The target is an HNH nuclease domain-containing protein from Hexamita inflata, and the sequence used here may be just one domain of it. Its binding site combines a strand with a neighboring surface of helices and loops. The binder is a 79-residue miniprotein. All structures and binding effects described here are predictions, and none has been measured.

Target sequence: MSQAYKNLYFTIYKLIFPNYIVTQEGHLFNKDTNVQVPEYLKNKYLYVHLFNKQIPVHLIVALKYLGPRPRPTKDHQIDHCNINSTDNSVGNLRYVTRRQNCMNRSKMGTTVMVYVDELPEDAIEFRIEDFDNMFIDENKQIYIKLQNHYRKVNLNNGKYSLLDKHHIRQSIDIQDL

Starting binder: QLRTYYIEIRFKDNDEDLIEAFLDKMERFEKTAPPSLQAAARQVKSAVDNMDLSAEYPQVKVRITEDNIDRLIAVARSN

Backbone model:
Amino acid sequence: MSQAYKNLYFTIYKLIFPNYIVTQEGHLFNKDTNVQVPEYLKNKYLYVHLFNKQIPVHLIVALKYLGPRPRPTKDHQIDHCNINSTDNSVGNLRYVTRRQNCMNRSKMGTTVMVYVDELPEDAIEFRIEDFDNMFIDENKQIYIKLQNHYRKVNLNNGKYSLLDKHHIRQSIDIQDL
Amino acid sequence: QLRTYYIEIRFKDNDEDLIEAFLDKMERFEKTAPPSLQAAARQVKSAVDNMDLSAEYPQVKVRITEDNIDRLIAVARSN
Repeated sequence: MSQAYKNLYFTIYKLIFPNYIVTQEGHLFNKDTNVQVPEYLKNKYLYVHLFNKQIPVHLIVALKYLGPRPRPTKDHQIDHCNINSTDNSVGNLRYVTRRQNCMNRSKMGTTVMVYVDELPEDAIEFRIEDFDNMFIDENKQIYIKLQNHYRKVNLNNGKYSLLDKHHIRQSIDIQDL
Repeated sequence: QLRTYYIEIRFKDNDEDLIEAFLDKMERFEKTAPPSLQAAARQVKSAVDNMDLSAEYPQVKVRITEDNIDRLIAVARSN
């Protein structure tokens, strides 16, 4: 388990649960002051900011009322039964397998972007009509000029996905370059 | 020739399994990579292992000075 997740679970179990009331309706209240902890909407989910962390409300509620995520954790996710991702009431949350959940989710993934300060010496301006601020090297690697650096464009299955000067997404096969 | 690369790795959701899988593949690559890329892989692994999960999009930015990082990036992008 990563150190980041060890810190997150420590915060929830050792700091949040002892000091905050977590209601079945999916809200948190300070046990000493009875003040509700403000909730913040971020990318369809509600979060709270506690102990210098932004923590999903659905995770706090699920851990409190549904218990630890079933093992193996790689196979289980928290699902909002009515597809309303801001409804964190206990009755609306469940642990599901990845197979059960795949129809209800937007695409997940890791995005890796690579930037460089300067182009390779052999890079020249990309001179296909309708593209601006693009360069290509002798290996047919495409770069996009930004204000202070260049983005090294990802080549996926022999194709580049590029935004033209009209903001239209174009697919360009490296073999045509 | 050595170049400076800035690598931005963003995890779309706070998905423990996705982050753990990423760390596992970086560790495997580190063990088999050439010495120059072992240090780079370790740097990426450390950044992800200690990233702030409170952000809306868990992400890290890593500055690496190396000759060629294509193998590292290919592993980072692999499923």

At the start, the binder's first strand pairs with the target's strand around T111 to Y115. Its first helix lies against target Y5, K74 and R98, and its third helix reaches target V112, V114 and K152. Each round is compared with the baseline, the best design so far.

## Round 1: E16W and R77W

Together, E16W and R77W leave predicted affinity about the same. In the binder's first helix, W16 gives up the glutamate's hydrogen bond to target Y9 but lies against target Y5, L8 and P56. In the third helix, W77 keeps contact with target V112 and N154 without the arginine's hydrogen bonds. Added nonpolar contact may offset the lost polar bonds. The baseline stays.

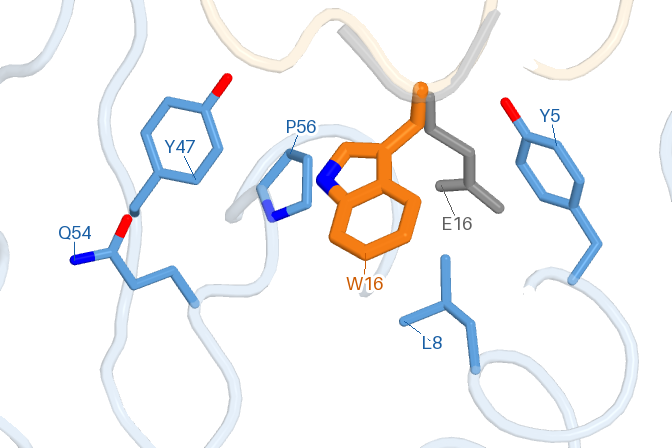
E16W near target Y5, L8 and P56, with the old binder overlaid on the new pose; the old side chain is gray, the new one orange and target residues blue. These views use one predicted model apiece and draw its polar contacts as dashes; the text counts only contacts that most of the models share.

## Round 2: T4Y and E56M

The pair T4Y and E56M is predicted to diminish binding. Binder position 4, in the first strand, only grazes target Y115 to D117 with either side chain. Loop residue E56 rests against target K42, whereas methionine hardly reaches it. Removing a negative charge beside that lysine may be costly, though the two effects cannot be separated. Neither substitution is kept.

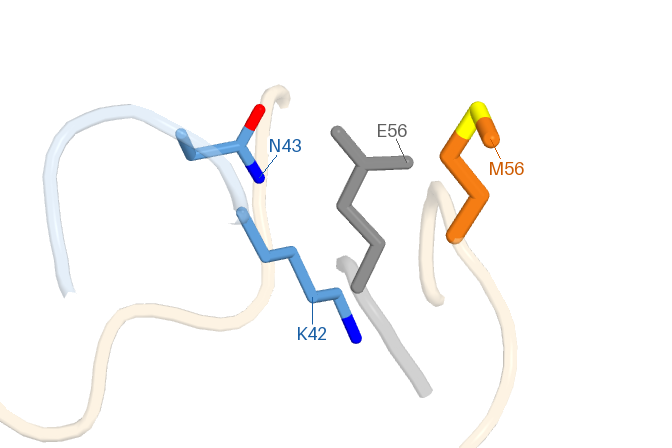
E56M with target K42 and N43.

## Round 3: D17G and I69L

With D17G and I69L, the design is predicted to bind more tightly. Glycine in the first helix loses the aspartate's salt bridge to target R98 and hydrogen bond to the K74 backbone, while L69 in the third helix loses a faint contact with target V114. These local losses do not explain the gain. Farther away, binder R3 and T4 form hydrogen bonds with target Y143 and D117, respectively, so the binder may settle differently. This becomes the baseline.

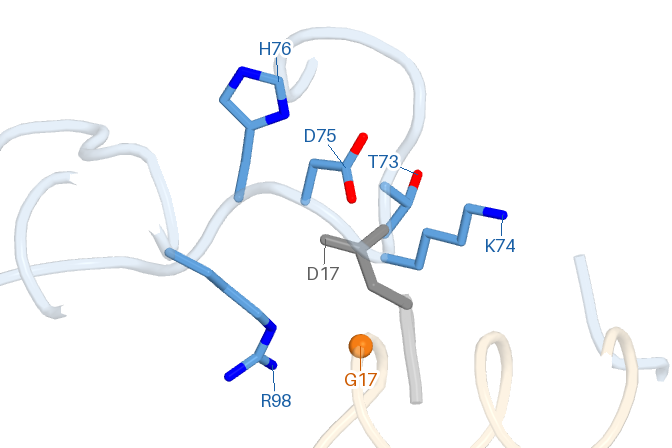
D17G with target T73, K74 and R98.

## Round 4: D15P

D15P makes little difference to predicted binding. The loop aspartate's salt bridge with target R98 disappears, and proline only brushes target Y5. Binder N14 gains contact with target Q77, so the loop may compensate for the missing bridge. The baseline is unchanged.

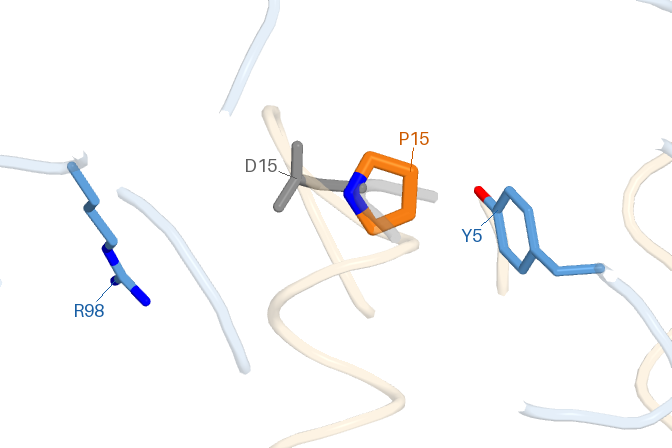
D15P with target Y5 and R98.

## Round 5: T4R and N79D

Combining T4R with N79D is computed to be neutral. Arginine replaces the threonine's side-chain hydrogen bond to target D117 with a salt bridge and retains the backbone pairing. At the binder's C terminus, D79 loses contact with target K107, and binder R3 also lets go of target E118 and Y143. An added salt bridge thus brings no net advantage, and both substitutions are dropped.

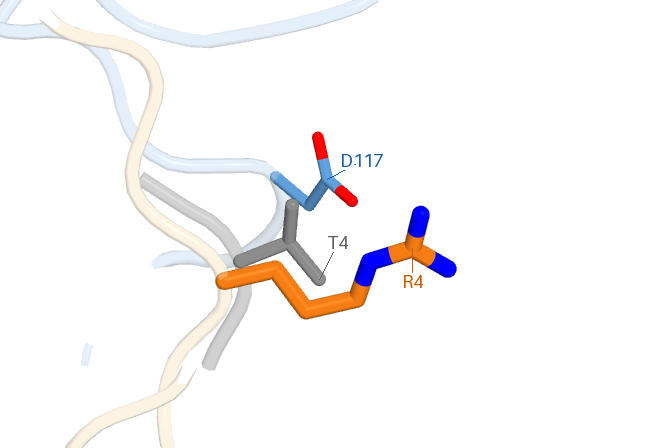
T4R with target D117.

## Round 6: P58F

P58F is predicted to boost binding. Neither residue at this position in the binder's second strand makes lasting contact with the target, so any effect is presumably indirect. Proline lacks a backbone NH and often fits strands poorly, so phenylalanine may support the fold better. Elsewhere, binder Y6 regains a hydrogen bond to target D117 and binder D15 meets target Q77, while R3 and T4 lose contacts. F58 joins the baseline.

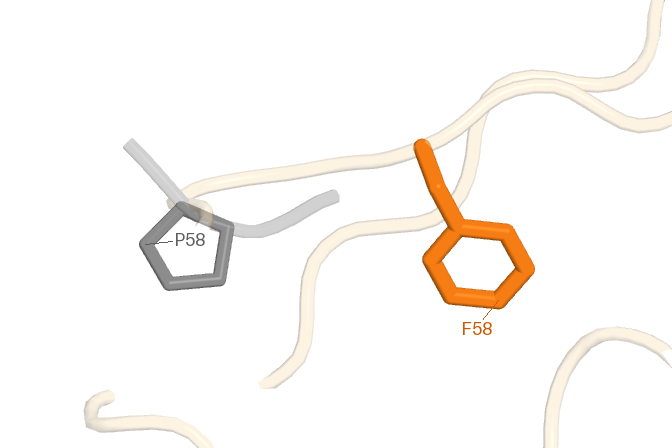
P58F, with the old binder overlaid on the new pose and no target residue close enough to draw.

## Round 7: A55R

Predicted affinity holds steady with A55R. Both side chains at this binder loop position only skim target K42, and the longer arginine finds no partner. The substitution is not kept.

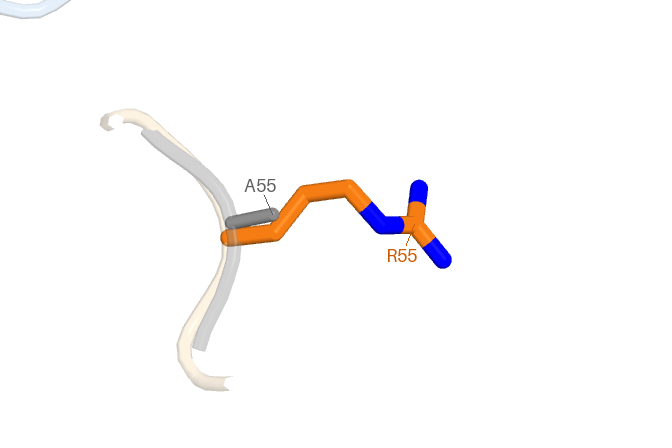
A55R, with no target residue near enough to draw.

## Round 8: I7V and D49N

The design with I7V and D49N is about as likely to bind as the baseline, by the model. Strand position 7 remains at the fringe of target V112 and M113. In the second helix, N49 preserves the aspartate's hydrogen bonds to the backbone of target Q3 and A4, suggesting that these do not need a negative charge. The baseline stands.

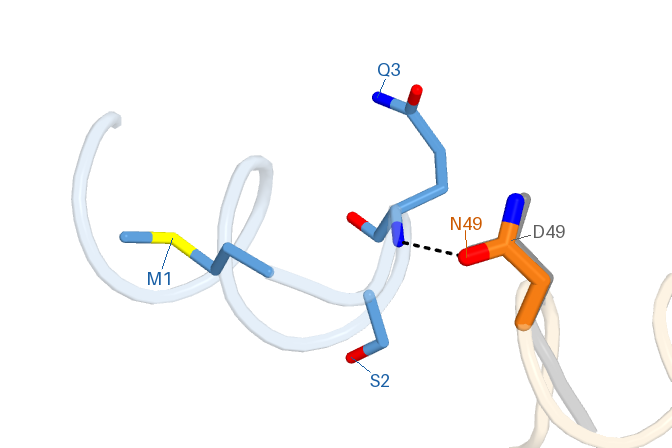
D49N with target M1, S2 and Q3.

## Round 9: I7L

I7L has no clear effect on predicted binding. Leucine reaches target V114, and binder I9 gains contact with target V112, but binder A76 loses its own contact there. The hydrophobic packing seems merely redistributed, and I7 stays.

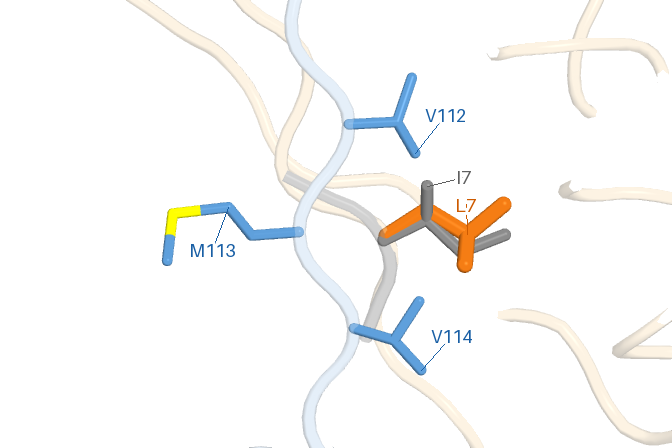
I7L with target V112, M113 and V114.

## Round 10: Y6F

Y6F is likewise computed to be neutral. Removing the hydroxyl eliminates a hydrogen bond to target D117, but the ring still lies against target Y115 and D117, and the strands remain paired. The hydroxyl appears dispensable, although the baseline retains Y6.

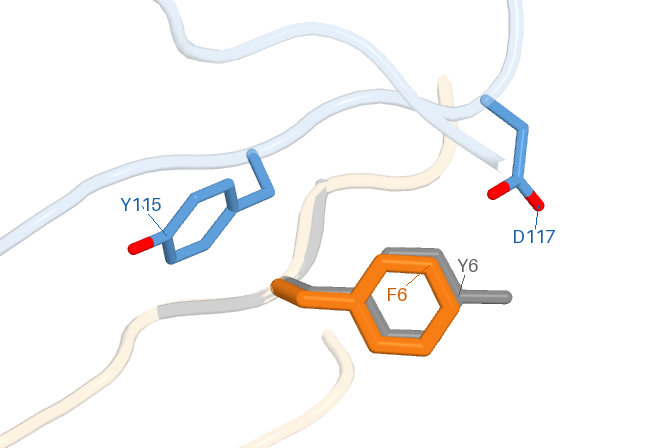
Y6F with target Y115 and D117.

## Round 11: E8K and R10Q

E8K with R10Q leaves predicted affinity essentially unchanged. These binder strand residues hydrogen-bond to target M113 and T111 through their backbones, and those bonds persist. K8 also rests against target Y115 as glutamate does. Charge seems to matter little here, and neither substitution is adopted.

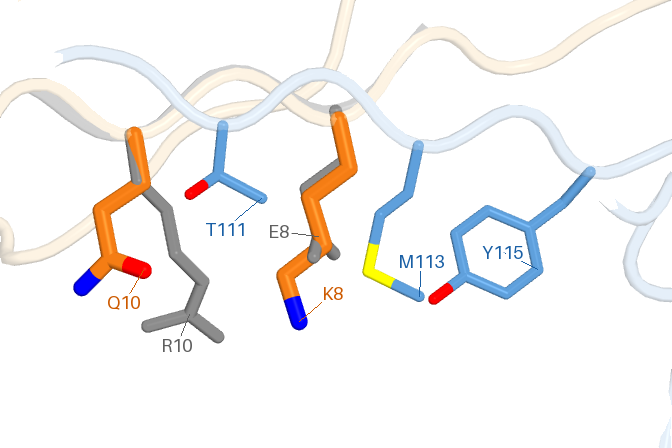
E8K and R10Q with target T111, M113 and Y115.

## Round 12: F11Y and D15Q

With F11Y and D15Q, the design is predicted to bind more weakly. Y11 keeps the strand's contact with target T110. D15, which in this baseline forms a salt bridge with target R69, becomes a glutamine that hydrogen-bonds to target Y45 and the I78 backbone. Binder K12 and L18 also lose contact with target G109. Since D15P was tolerated earlier, charge loss alone is an uncertain explanation, and the added hydroxyl on Y11 may contribute. Both are discarded.

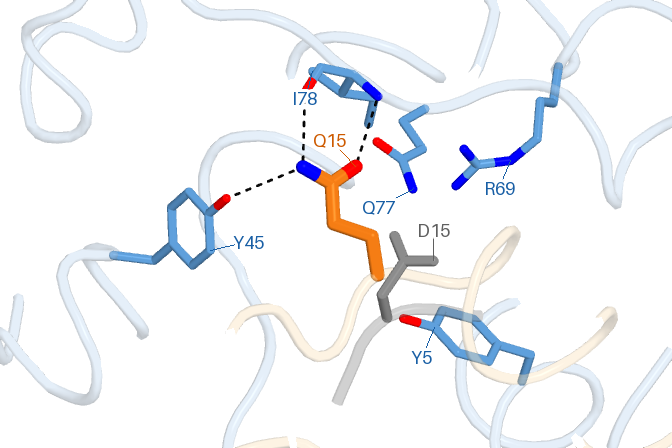
D15Q with target Y45, R69, Q77 and I78.

## Round 13: L18I and A21D

Predicted affinity is higher with L18I and A21D, both in the first helix. I18 withdraws from target G109 and keeps only slight contact with R98. Where alanine made no lasting contact, D21 forms a salt bridge with target R98, and binder E16 gains a hydrogen bond to target T73. Pairing an acid with this arginine plausibly helps, though neither substitution is tested alone. Both enter the baseline.

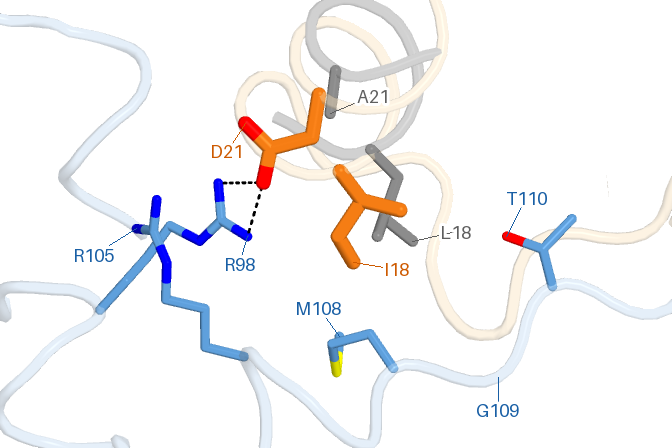
L18I and A21D with target R98, G109 and T110.

## Round 14: E66L and R77I

The third-helix pair E66L and R77I is computed to be unfavorable. L66 removes a close approach of like charges with target D137 but sacrifices a salt bridge to target K152. I77 still touches target V112, yet loses the hydrogen bonds to its backbone and to N154. R77W also lost those bonds, in a neutral pair, so the cost may lie in the missing bridge or isoleucine's shorter reach. The baseline is retained.

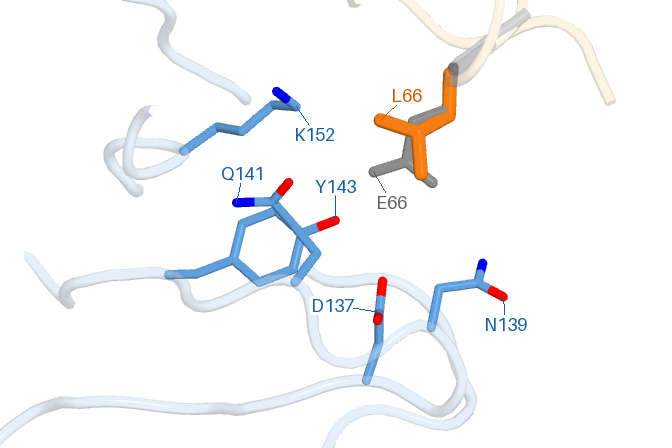
E66L with target D137, Y143 and K152.

## Round 15: E16P and D49E

E16P with D49E makes the design less likely to bind, by the model. Proline stays against target Y5 but loses the hydrogen bonds to target Y5, Y9 and T73 and the salt bridge to R69. Unlike the tryptophan tried earlier, it offers little new surface in return. The longer E49 loses a backbone-to-backbone bond with target Q3. Either change could contribute, and neither is kept.

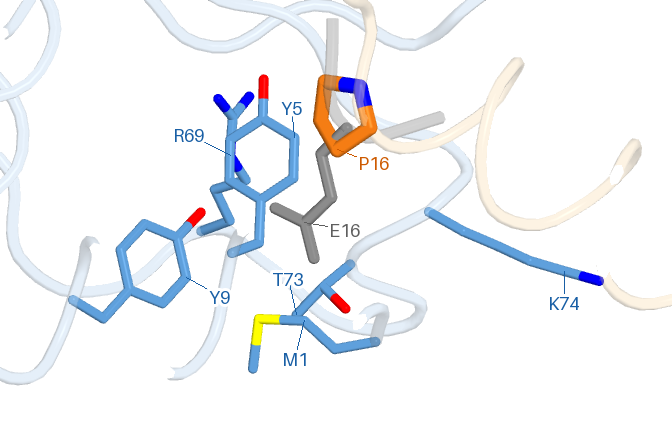
E16P with target Y5, Y9, R69 and T73.

## Round 16: E8A and N79R

Predicted affinity is lower with E8A and N79R. A8 retains the strand pairing and contact with target M113 and Y115, while terminal R79 only grazes target S106 instead of M108. These contacts offer little explanation, although farther away binder D15 and E16 both lose salt bridges to target R69. The baseline is unchanged.

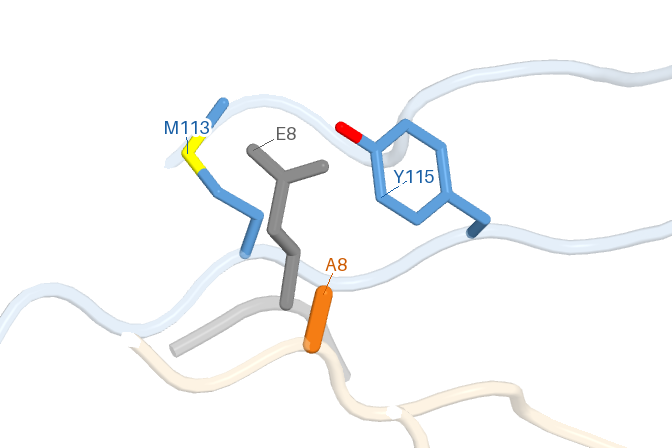
E8A with target M113 and Y115.

## The final design

The best design is the round 13 baseline, carrying D17G, L18I, A21D, P58F and I69L. It is predicted to bind far more tightly than the starting binder, and its interface is modelled with confidence.

Final binder: QLRTYYIEIRFKDNDEGIIEDFLDKMERFEKTAPPSLQAAARQVKSAVDNMDLSAEYFQVKVRITEDNLDRLIAVARSN

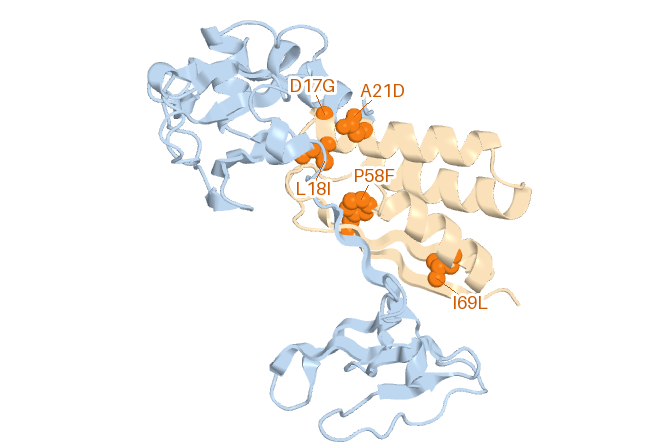
The final complex, with the target pale blue, the binder pale orange and side chains that differ from the start as orange spheres.

The predictions favor a binder strand whose positions 6, 8 and 10 pair with target Y115, M113 and T111. Either tyrosine or phenylalanine suits position 6, and charge appears flexible at 8 and 10. Hydrophobic side chains flank this pairing, with binder F11 and F22 against target T110, and binder Y5, L69 and I73 against the V112 to V116 stretch.

Around this core, the favored design places acids beside the target's basic residues: binder D15 and E16 at R69, D21 at R98, D24 at K74, and E66 and D70 at K152. Binder position 49 accepts aspartate or asparagine against the target's N-terminal helix, and a long side chain at 77 reaches target N154. Away from the interface, phenylalanine is preferred to proline at binder position 58.

The predictions discourage proline at binder position 16 with glutamate at 49, and aliphatic residues at both 66 and 77. They also disfavor T4Y with E56M, F11Y with D15Q, and E8A with N79R. Each warning applies to a pair, since none of these substitutions is tested alone.